The starting design was a nanobody that sat against a helical stretch of its target, a large polyvalent protein-associated domain-containing protein from Eubacteriales. Structures and effects on binding were all computational judgments of a modelled interface, and none was measured.

Target sequence: MEGMFLPVLSHFQNENIWIASDGKLRYQVSPVTVEKEDGTKEELLIGETWEGPWSREFSEIEAVEEFPMTDDGIEELRAWLILESMDINARPDKSLEENMARREAAIQARKDAENKEEEGN

Starting nanobody, numbered sequentially rather than by an antibody scheme: QVQLVESGGGSVQAGGSLRLSCAASGSTFSIIAMAWFRQAPGKGREGVAVISDYSFYADAVKGRFTISQDNAKNTLYLQMNSLKPEDTAMYYCAAYVDLLDEDGNIIKENVDYWGQGTQVTVSS

Folding the sequences together gives this model.
Amino acid sequence: MEGMFLPVLSHFQNENIWIASDGKLRYQVSPVTVEKEDGTKEELLIGETWEGPWSREFSEIEAVEEFPMTDDGIEELRAWLILESMDINARPDKSLEENMARREAAIQARKDAENKEEEGN
Amino acid sequence: QVQLVESGGGSVQAGGSLRLSCAASGSTFSIIAMAWFRQAPGKGREGVAVISDYSFYADAVKGRFTISQDNAKNTLYLQMNSLKPEDTAMYYCAAYVDLLDEDGNIIKENVDYWGQGTQVTVSS
Repeated sequence: MEGMFLPVLSHFQNENIWIASDGKLRYQVSPVTVEKEDGTKEELLIGETWEGPWSREFSEIEAVEEFPMTDDGIEELRAWLILESMDINARPDKSLEENMARREAAIQARKDAENKEEEGN
Repeated sequence: QVQLVESGGGSVQAGGSLRLSCAASGSTFSIIAMAWFRQAPGKGREGVAVISDYSFYADAVKGRFTISQDNAKNTLYLQMNSLKPEDTAMYYCAAYVDLLDEDGNIIKENVDYWGQGTQVTVSS
């Protein structure tokens, strides 16, 4: 078995995301195309990690990393995810009360960020 | 089961170098990746570097630290160059494994094994 599973490159080239878990770790891998200053385009994979048990929208994103959209980039991203998994899974288990508080804090933080962005309108 | 023993820690002045080793024994064939973590006084534990078929480094150590292992994955190394006082910490070796049954099916997605740590102290 090859540790942290990730889909093949074509999954991401077709603009699909990947969402999965490993114990307490939750993660999302997203394809992104960015336009450089010279007008050329760069295709990247964006990895995001957080501690479960909630989905991304109800969680504080703890780490974000960029990798090339290539087979080598996927393997480098996999190594990073293993490191993140080891860190997150070594944490003590949290109670339901603690996790509910974390969920509510994440929801509030996103509302606060949205309100700051809308002030300019 | 996997046992991990770190060595090579010590005291060094800023700008110096140290090389950490981690000897793995037991069911080492089940190891998928190995890593170094560190914990400074009053701080949380943080990942330093990981190696499988590929490696990844924390930003704070990129270009200064190199993780490597032998072909049998029985010994993990961390070459630490250009050491800074901020690198002072207890350094832990860790192994990421999948547990398999006798037929090769995964019975647990991951199990982490940790060493007892080796102290690195960098004085200014």

The binder's CDR loops and framework covered the target's helical Ala79, Ile82, Leu83 and Met86, while framework Arg45 formed a salt bridge with target Asp87. CDR2 reached the target's Glu65, Phe67 and Asp72, and CDR3 met its Asp22.

The first trial, I32S, replaced a CDR1 isoleucine that rested on target Gly3. Predicted affinity fell sharply, and the variant had no reliable placement. So small a contact hardly explains the loss; a nonpolar side chain may have helped to shape the loop.

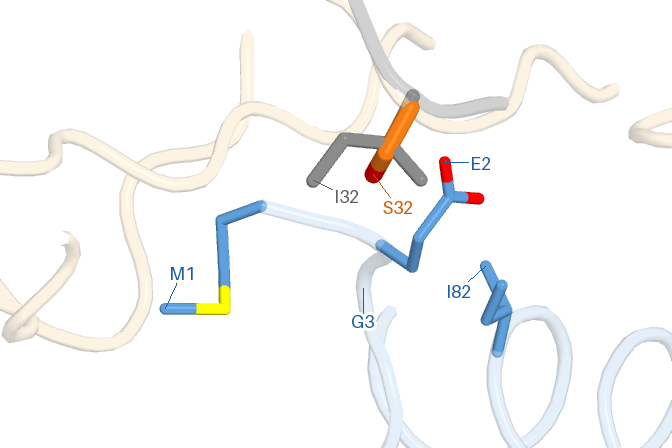
I32S on the earlier pose, with the old side chain gray, the new one orange, and target residues, including Gly3 and Ile82, blue. Only one of the repeated predictions is pictured each time, with dashes for its possible hydrogen bonds; a bond that most other predictions lack is treated as absent in the text.

Y54R and A95K came next. In CDR2, Tyr54 had hydrogen-bonded to target Asp72 and lain against Glu75; in CDR3, Ala95 had grazed target Met86. This variant was predicted to be a far weaker binder, with no dependable pose. Positive charge near acids evidently did not suffice, though either mutation could have caused the loss.

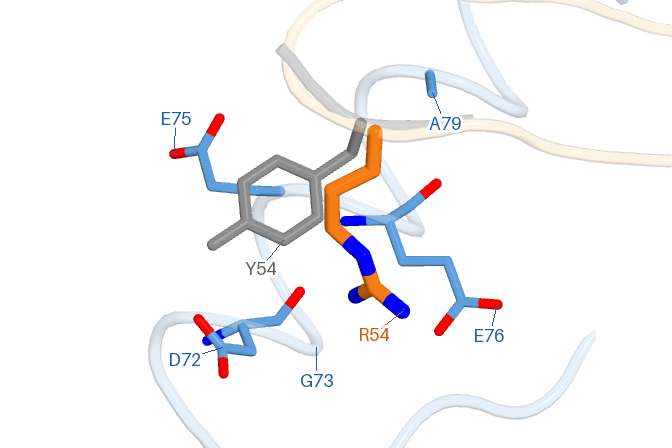
Y54R on the earlier pose, near target Asp72, Glu75 and Glu76.

V50G and F56L shrank two CDR2 residues. Val50 had covered target Ala79 and Leu83, and Phe56 had touched Glu65, Phe67, Ala79 and Trp80. Afterwards, computed affinity was much lower and the binding mode uncertain. Together the mutations probably left a hydrophobic surface poorly filled.

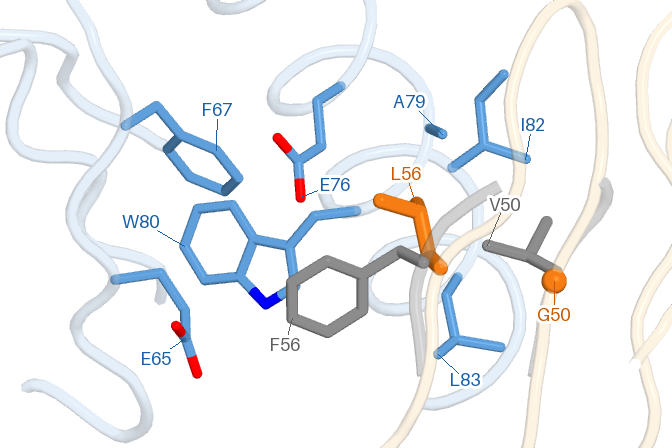
V50G and F56L on the earlier pose, near target Phe67, Ala79, Trp80 and Leu83.

F56L was then paired with S52E, at a CDR2 serine that just reached target Ala79. Expected affinity again dropped steeply from the running best, and no convincing complex emerged. Besides losing the ring, the binder had brought a carboxylate toward an already acidic surface.

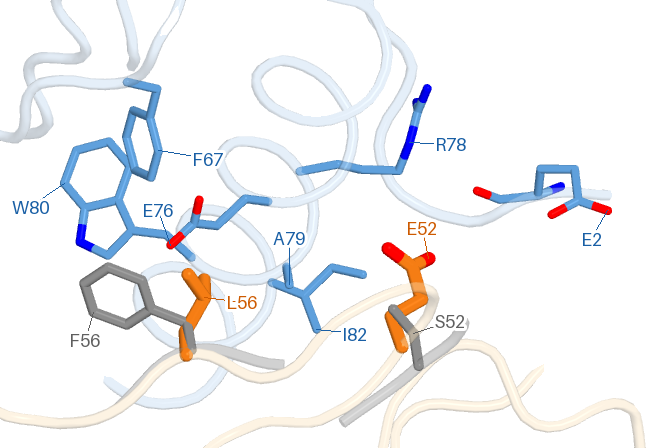
S52E and F56L on the earlier pose, near target Glu76, Arg78, Ala79 and Trp80.

F56Y added a hydroxyl to that ring, while N110H replaced a CDR3 asparagine lying against target Asp22. The variant was predicted to be a stronger binder and became the running best. Tyr56 kept the contacts with target Phe67, Ala79 and Trp80, reached Leu83 and hydrogen-bonded to Glu65; His110 hydrogen-bonded to target Asp22. Both supplied donors to carboxylates, so either could have helped.

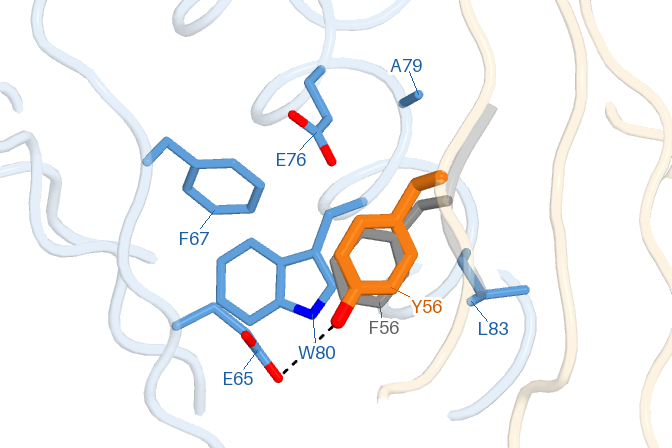
F56Y among target Glu65, Phe67, Ala79, Trp80 and Leu83.

S52Y and A95V enlarged two residues at the fringes of target Ala79 and Met86, respectively. After these mutations, modelled affinity was lower. Tyr52 hydrogen-bonded to target Arg78 and leaned on Ile82, while Val95 still only brushed Met86. The added contacts do not explain the decline.

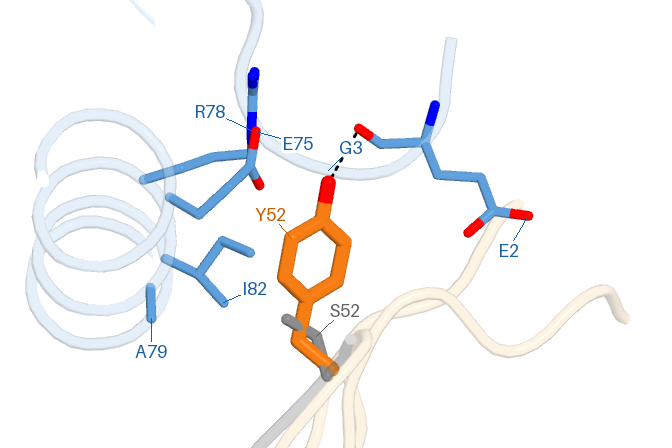
S52Y beside target Arg78, Ala79 and Ile82.

The next trial combined S55H, at a CDR2 serine skirting target Glu76 and Ala79, with Y56E, at the tyrosine bonded to target Glu65. Predicted affinity decreased greatly, leaving the pose unresolved. A glutamate would plausibly repel Glu65 and cover the hydrophobic patch poorly, although the histidine's share is unknown.

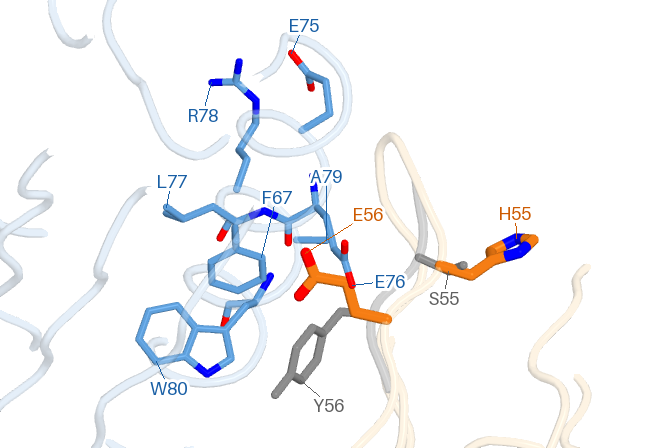
S55H and Y56E on the earlier pose, near target Phe67, Glu76, Ala79 and Trp80.

Y56N removed the same ring, and D112V replaced a CDR3 aspartate resting on target Met86. This was a much weaker binder in the prediction, and it sat differently. Asn56 now hydrogen-bonded to the target's Met86 backbone and touched Ala90, while Val112 met Leu83. The shift suggested that the original residues had helped to fix the orientation.

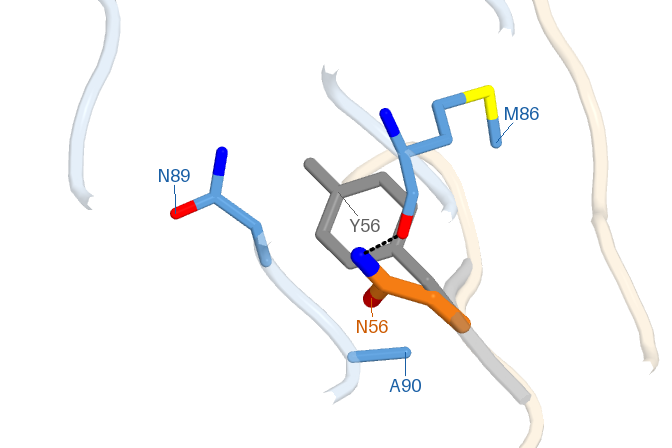
Y56N near target Met86, Asn89 and Ala90, with the old binder laid onto the new pose.

A33E altered a CDR1 alanine that sat against target Ile82. Computed affinity was far lower afterwards, and the binder found no settled position. A larger, charged side chain was probably hard to bury against this nonpolar part of the helix.

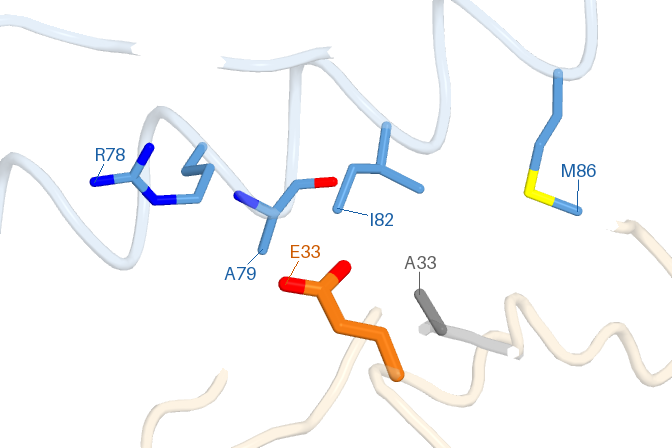
A33E beside target Ala79, Ile82 and Met86.

Y56R, made alone, exchanged the tyrosine spanning target Glu65 and the hydrophobic patch for a long cation. Predicted affinity decreased relative to the running best. Arg56 formed salt bridges with target Glu65 and Glu76 and still touched Phe67, Ala79 and Trp80, but no longer Leu83; binder Tyr54 also lost its packing on target Asp72. Charge pairing apparently could not replace the ring's fit.

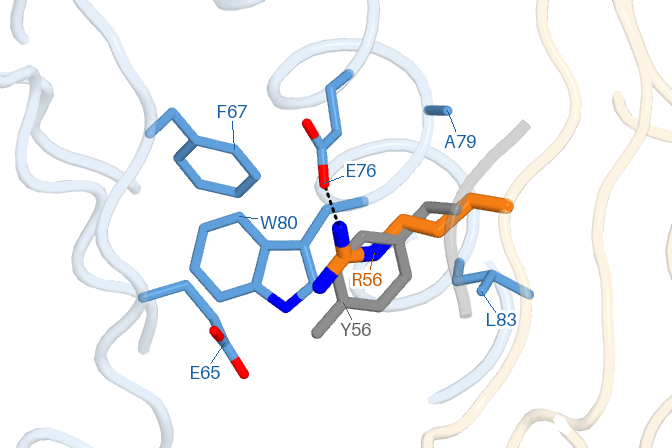
Y56R among target Glu65, Phe67, Glu76 and Trp80.

S52I and A94I placed isoleucines where CDR2 Ser52 had grazed target Ala79 and CDR3 Ala94 had grazed Met86. The variant was predicted to bind far more weakly and lacked a credible pose. Branched side chains may have crowded the interface or the nanobody itself.

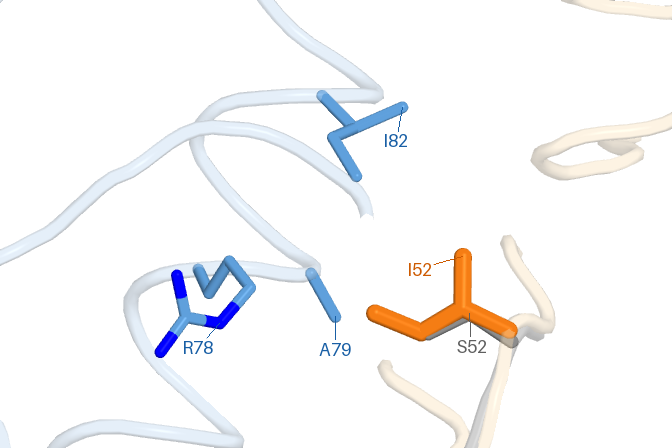
S52I beside target Arg78, Ala79 and Ile82.

A35L enlarged a CDR1 alanine touching target Met86, while Y96V shortened a CDR3 tyrosine that hydrogen-bonded to target Asp22 and covered Ile82 and Met86. Expected affinity was much lower, with no trustworthy placement. Valine cannot supply that hydrogen bond, and leucine may have crowded the methionine.

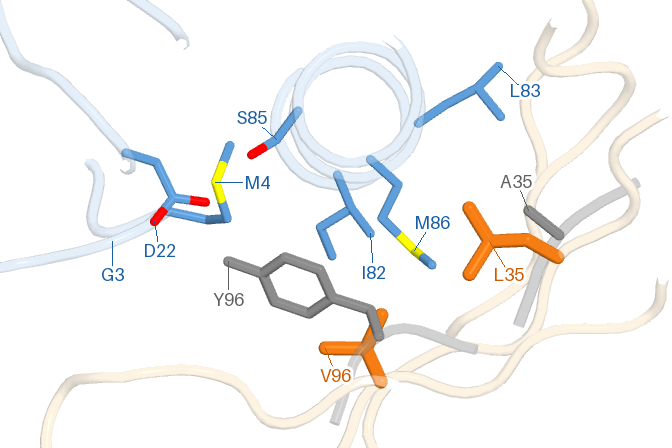
A35L and Y96V near target Asp22, Ile82 and Met86.

D98L replaced a CDR3 aspartate in marginal contact with target Glu2. Predicted affinity increased, and this variant became the running best. Leu98 merely brushed target Met1, and binder Ile32 lost its contact with target Gly3. The gain therefore more likely came from removing a negative charge near Glu2 than from new packing.

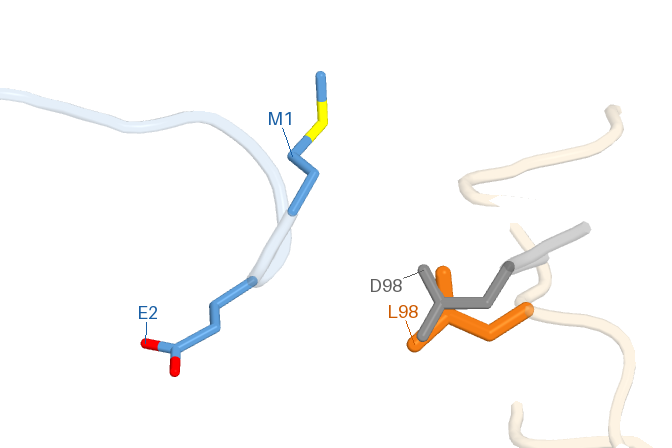
D98L near target Met1 and Glu2.

Y54R and Y56N together removed the CDR2 tyrosines bonded to target Asp72 and Glu65, respectively. As a variant of the running best, this was computed to be a far weaker binder, and its pose was indeterminate. Losing both rings probably deprived the loop of much of its packing surface.

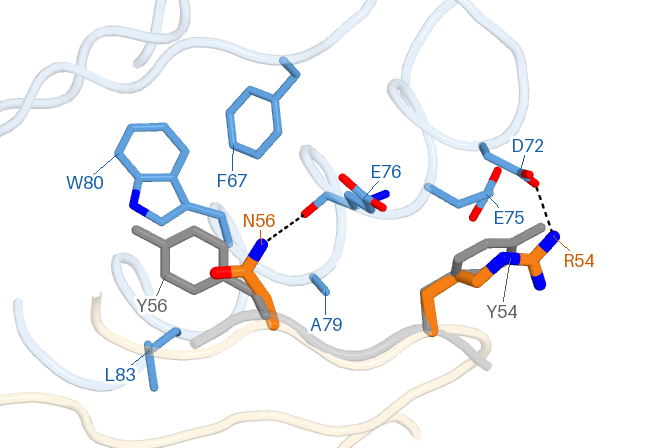
Y54R and Y56N near target Phe67, Asp72, Glu75 and Trp80.

Y54F removed only the hydroxyl bonded to target Asp72, while Y96R replaced the tyrosine touching target Gly3, Asp22, Ile82 and Met86. Predicted affinity was higher, and both mutations entered the running best. Phe54 still lay on target Asp72 and Glu75. Arg96 formed a salt bridge with target Asp22 and a hydrogen bond to Ser85, although binder Ala35 lost its packing on target Met86. The charge pair is a plausible source of the gain, but it was not tested alone.

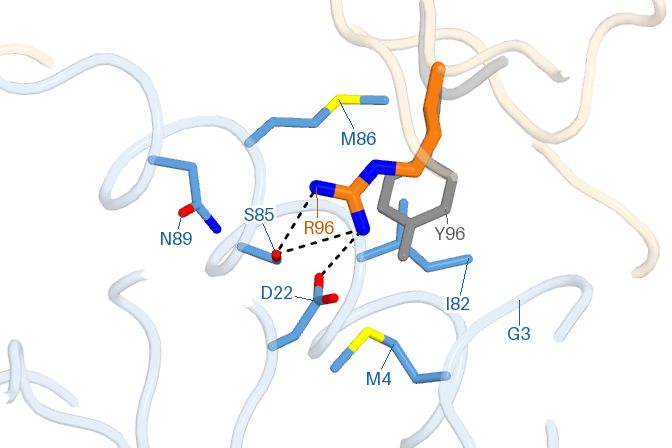
Y96R among target Asp22, Ile82, Ser85 and Met86.

I32V trimmed the isoleucine, by now scarcely touching target Glu2, and F54W enlarged the ring on target Asp72 and Glu75. Modelled affinity was roughly maintained, and the running best stood. Val32 packed against Glu2 and Trp54 kept the ring's partners, while binder Tyr56 lost its packing on target Glu65. Both sites seemed to tolerate a change of size within the same chemical class.

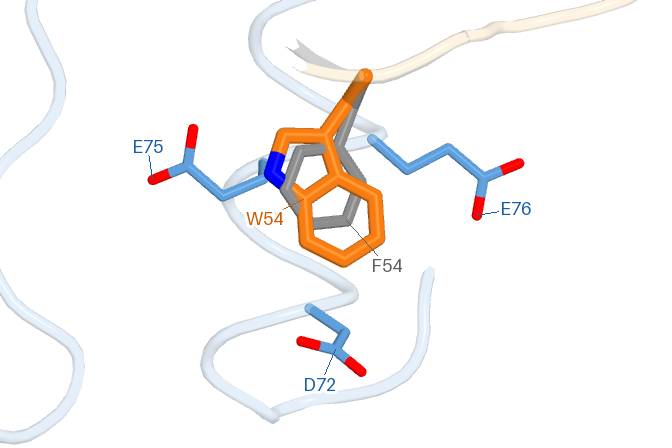
F54W beside target Asp72, Glu75 and Glu76.

A33S added a hydroxyl beside target Ile82, and Y56A cut back the tyrosine that now contacted target Glu65, Phe67, Glu76, Ala79, Trp80 and Leu83. The variant was predicted to be a weaker binder. Ser33 still touched Ile82, but Ala56 reached only Ala79 and Trp80, making lost coverage the likelier cause.

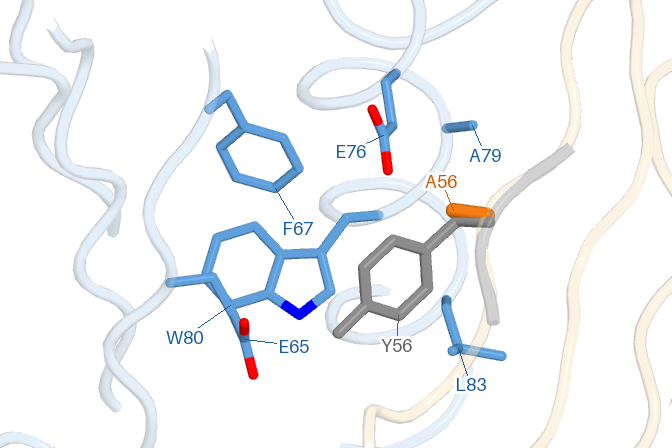
Y56A among target Glu65, Phe67, Ala79, Trp80 and Leu83.

Y56F removed the hydroxyl bonded to target Glu65, and R96N replaced the arginine engaging target Asp22 and Ser85. After this pair, computed affinity was far lower and no pose could be assigned with confidence. Phenylalanine had been compatible with the starting pose, which pointed toward the lost arginine, though both changes may have mattered.

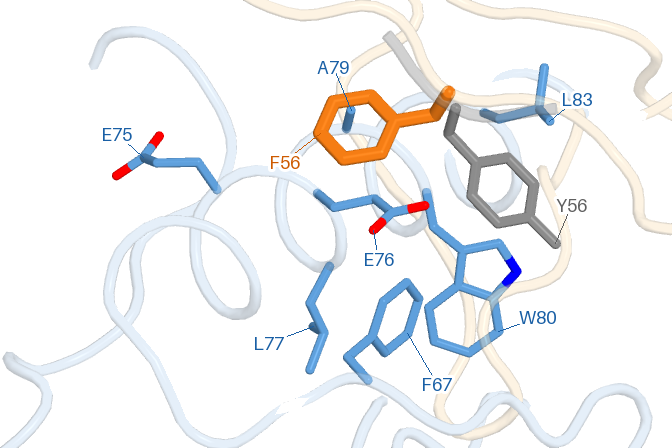
Y56F on the earlier pose, near target Phe67, Ala79, Trp80 and Leu83.

The best design overall carried Y54F, F56Y, Y96R, D98L and N110H. It was predicted to bind far better than the start, with a confidently modelled interface in which His110 now hydrogen-bonded to the backbone of target Met1 and Gly3.

Final sequence: QVQLVESGGGSVQAGGSLRLSCAASGSTFSIIAMAWFRQAPGKGREGVAVISDFSYYADAVKGRFTISQDNAKNTLYLQMNSLKPEDTAMYYCAARVLLLDEDGNIIKEHVDYWGQGTQVTVSS

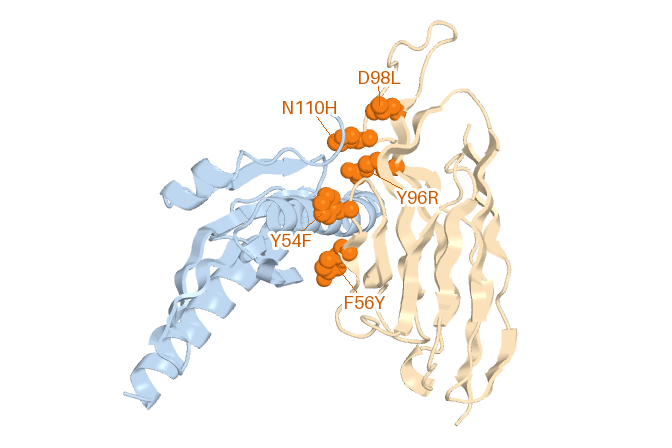
The final complex, with the target pale blue, the binder pale orange and side chains that differ from the start as orange spheres.

For this target, the predictions favored nonpolar coverage of the helix, bordered by partners for its acidic residues. At binder position 56 they favored tyrosine, covering target Phe67, Trp80 and Leu83 while bonding to Glu65. The best variants also had an aromatic ring at 54, with no need for a hydroxyl, arginine at 96 facing target Asp22, uncharged leucine at 98 and a hydrogen-bonding histidine at 110. They retained a small residue at 33 and an aliphatic one at 32, with binder Phe37, Val50, Asp112 and Trp114 on the helix and Arg45 paired with target Asp87.

The predictions argued against acid at 33 or 98, serine at 32, and losing the ring at 56, even in exchange for salt bridges. Added bulk at 35, 52, 94 and 95 also accompanied weaker predicted binding, although those changes were only tried in combinations.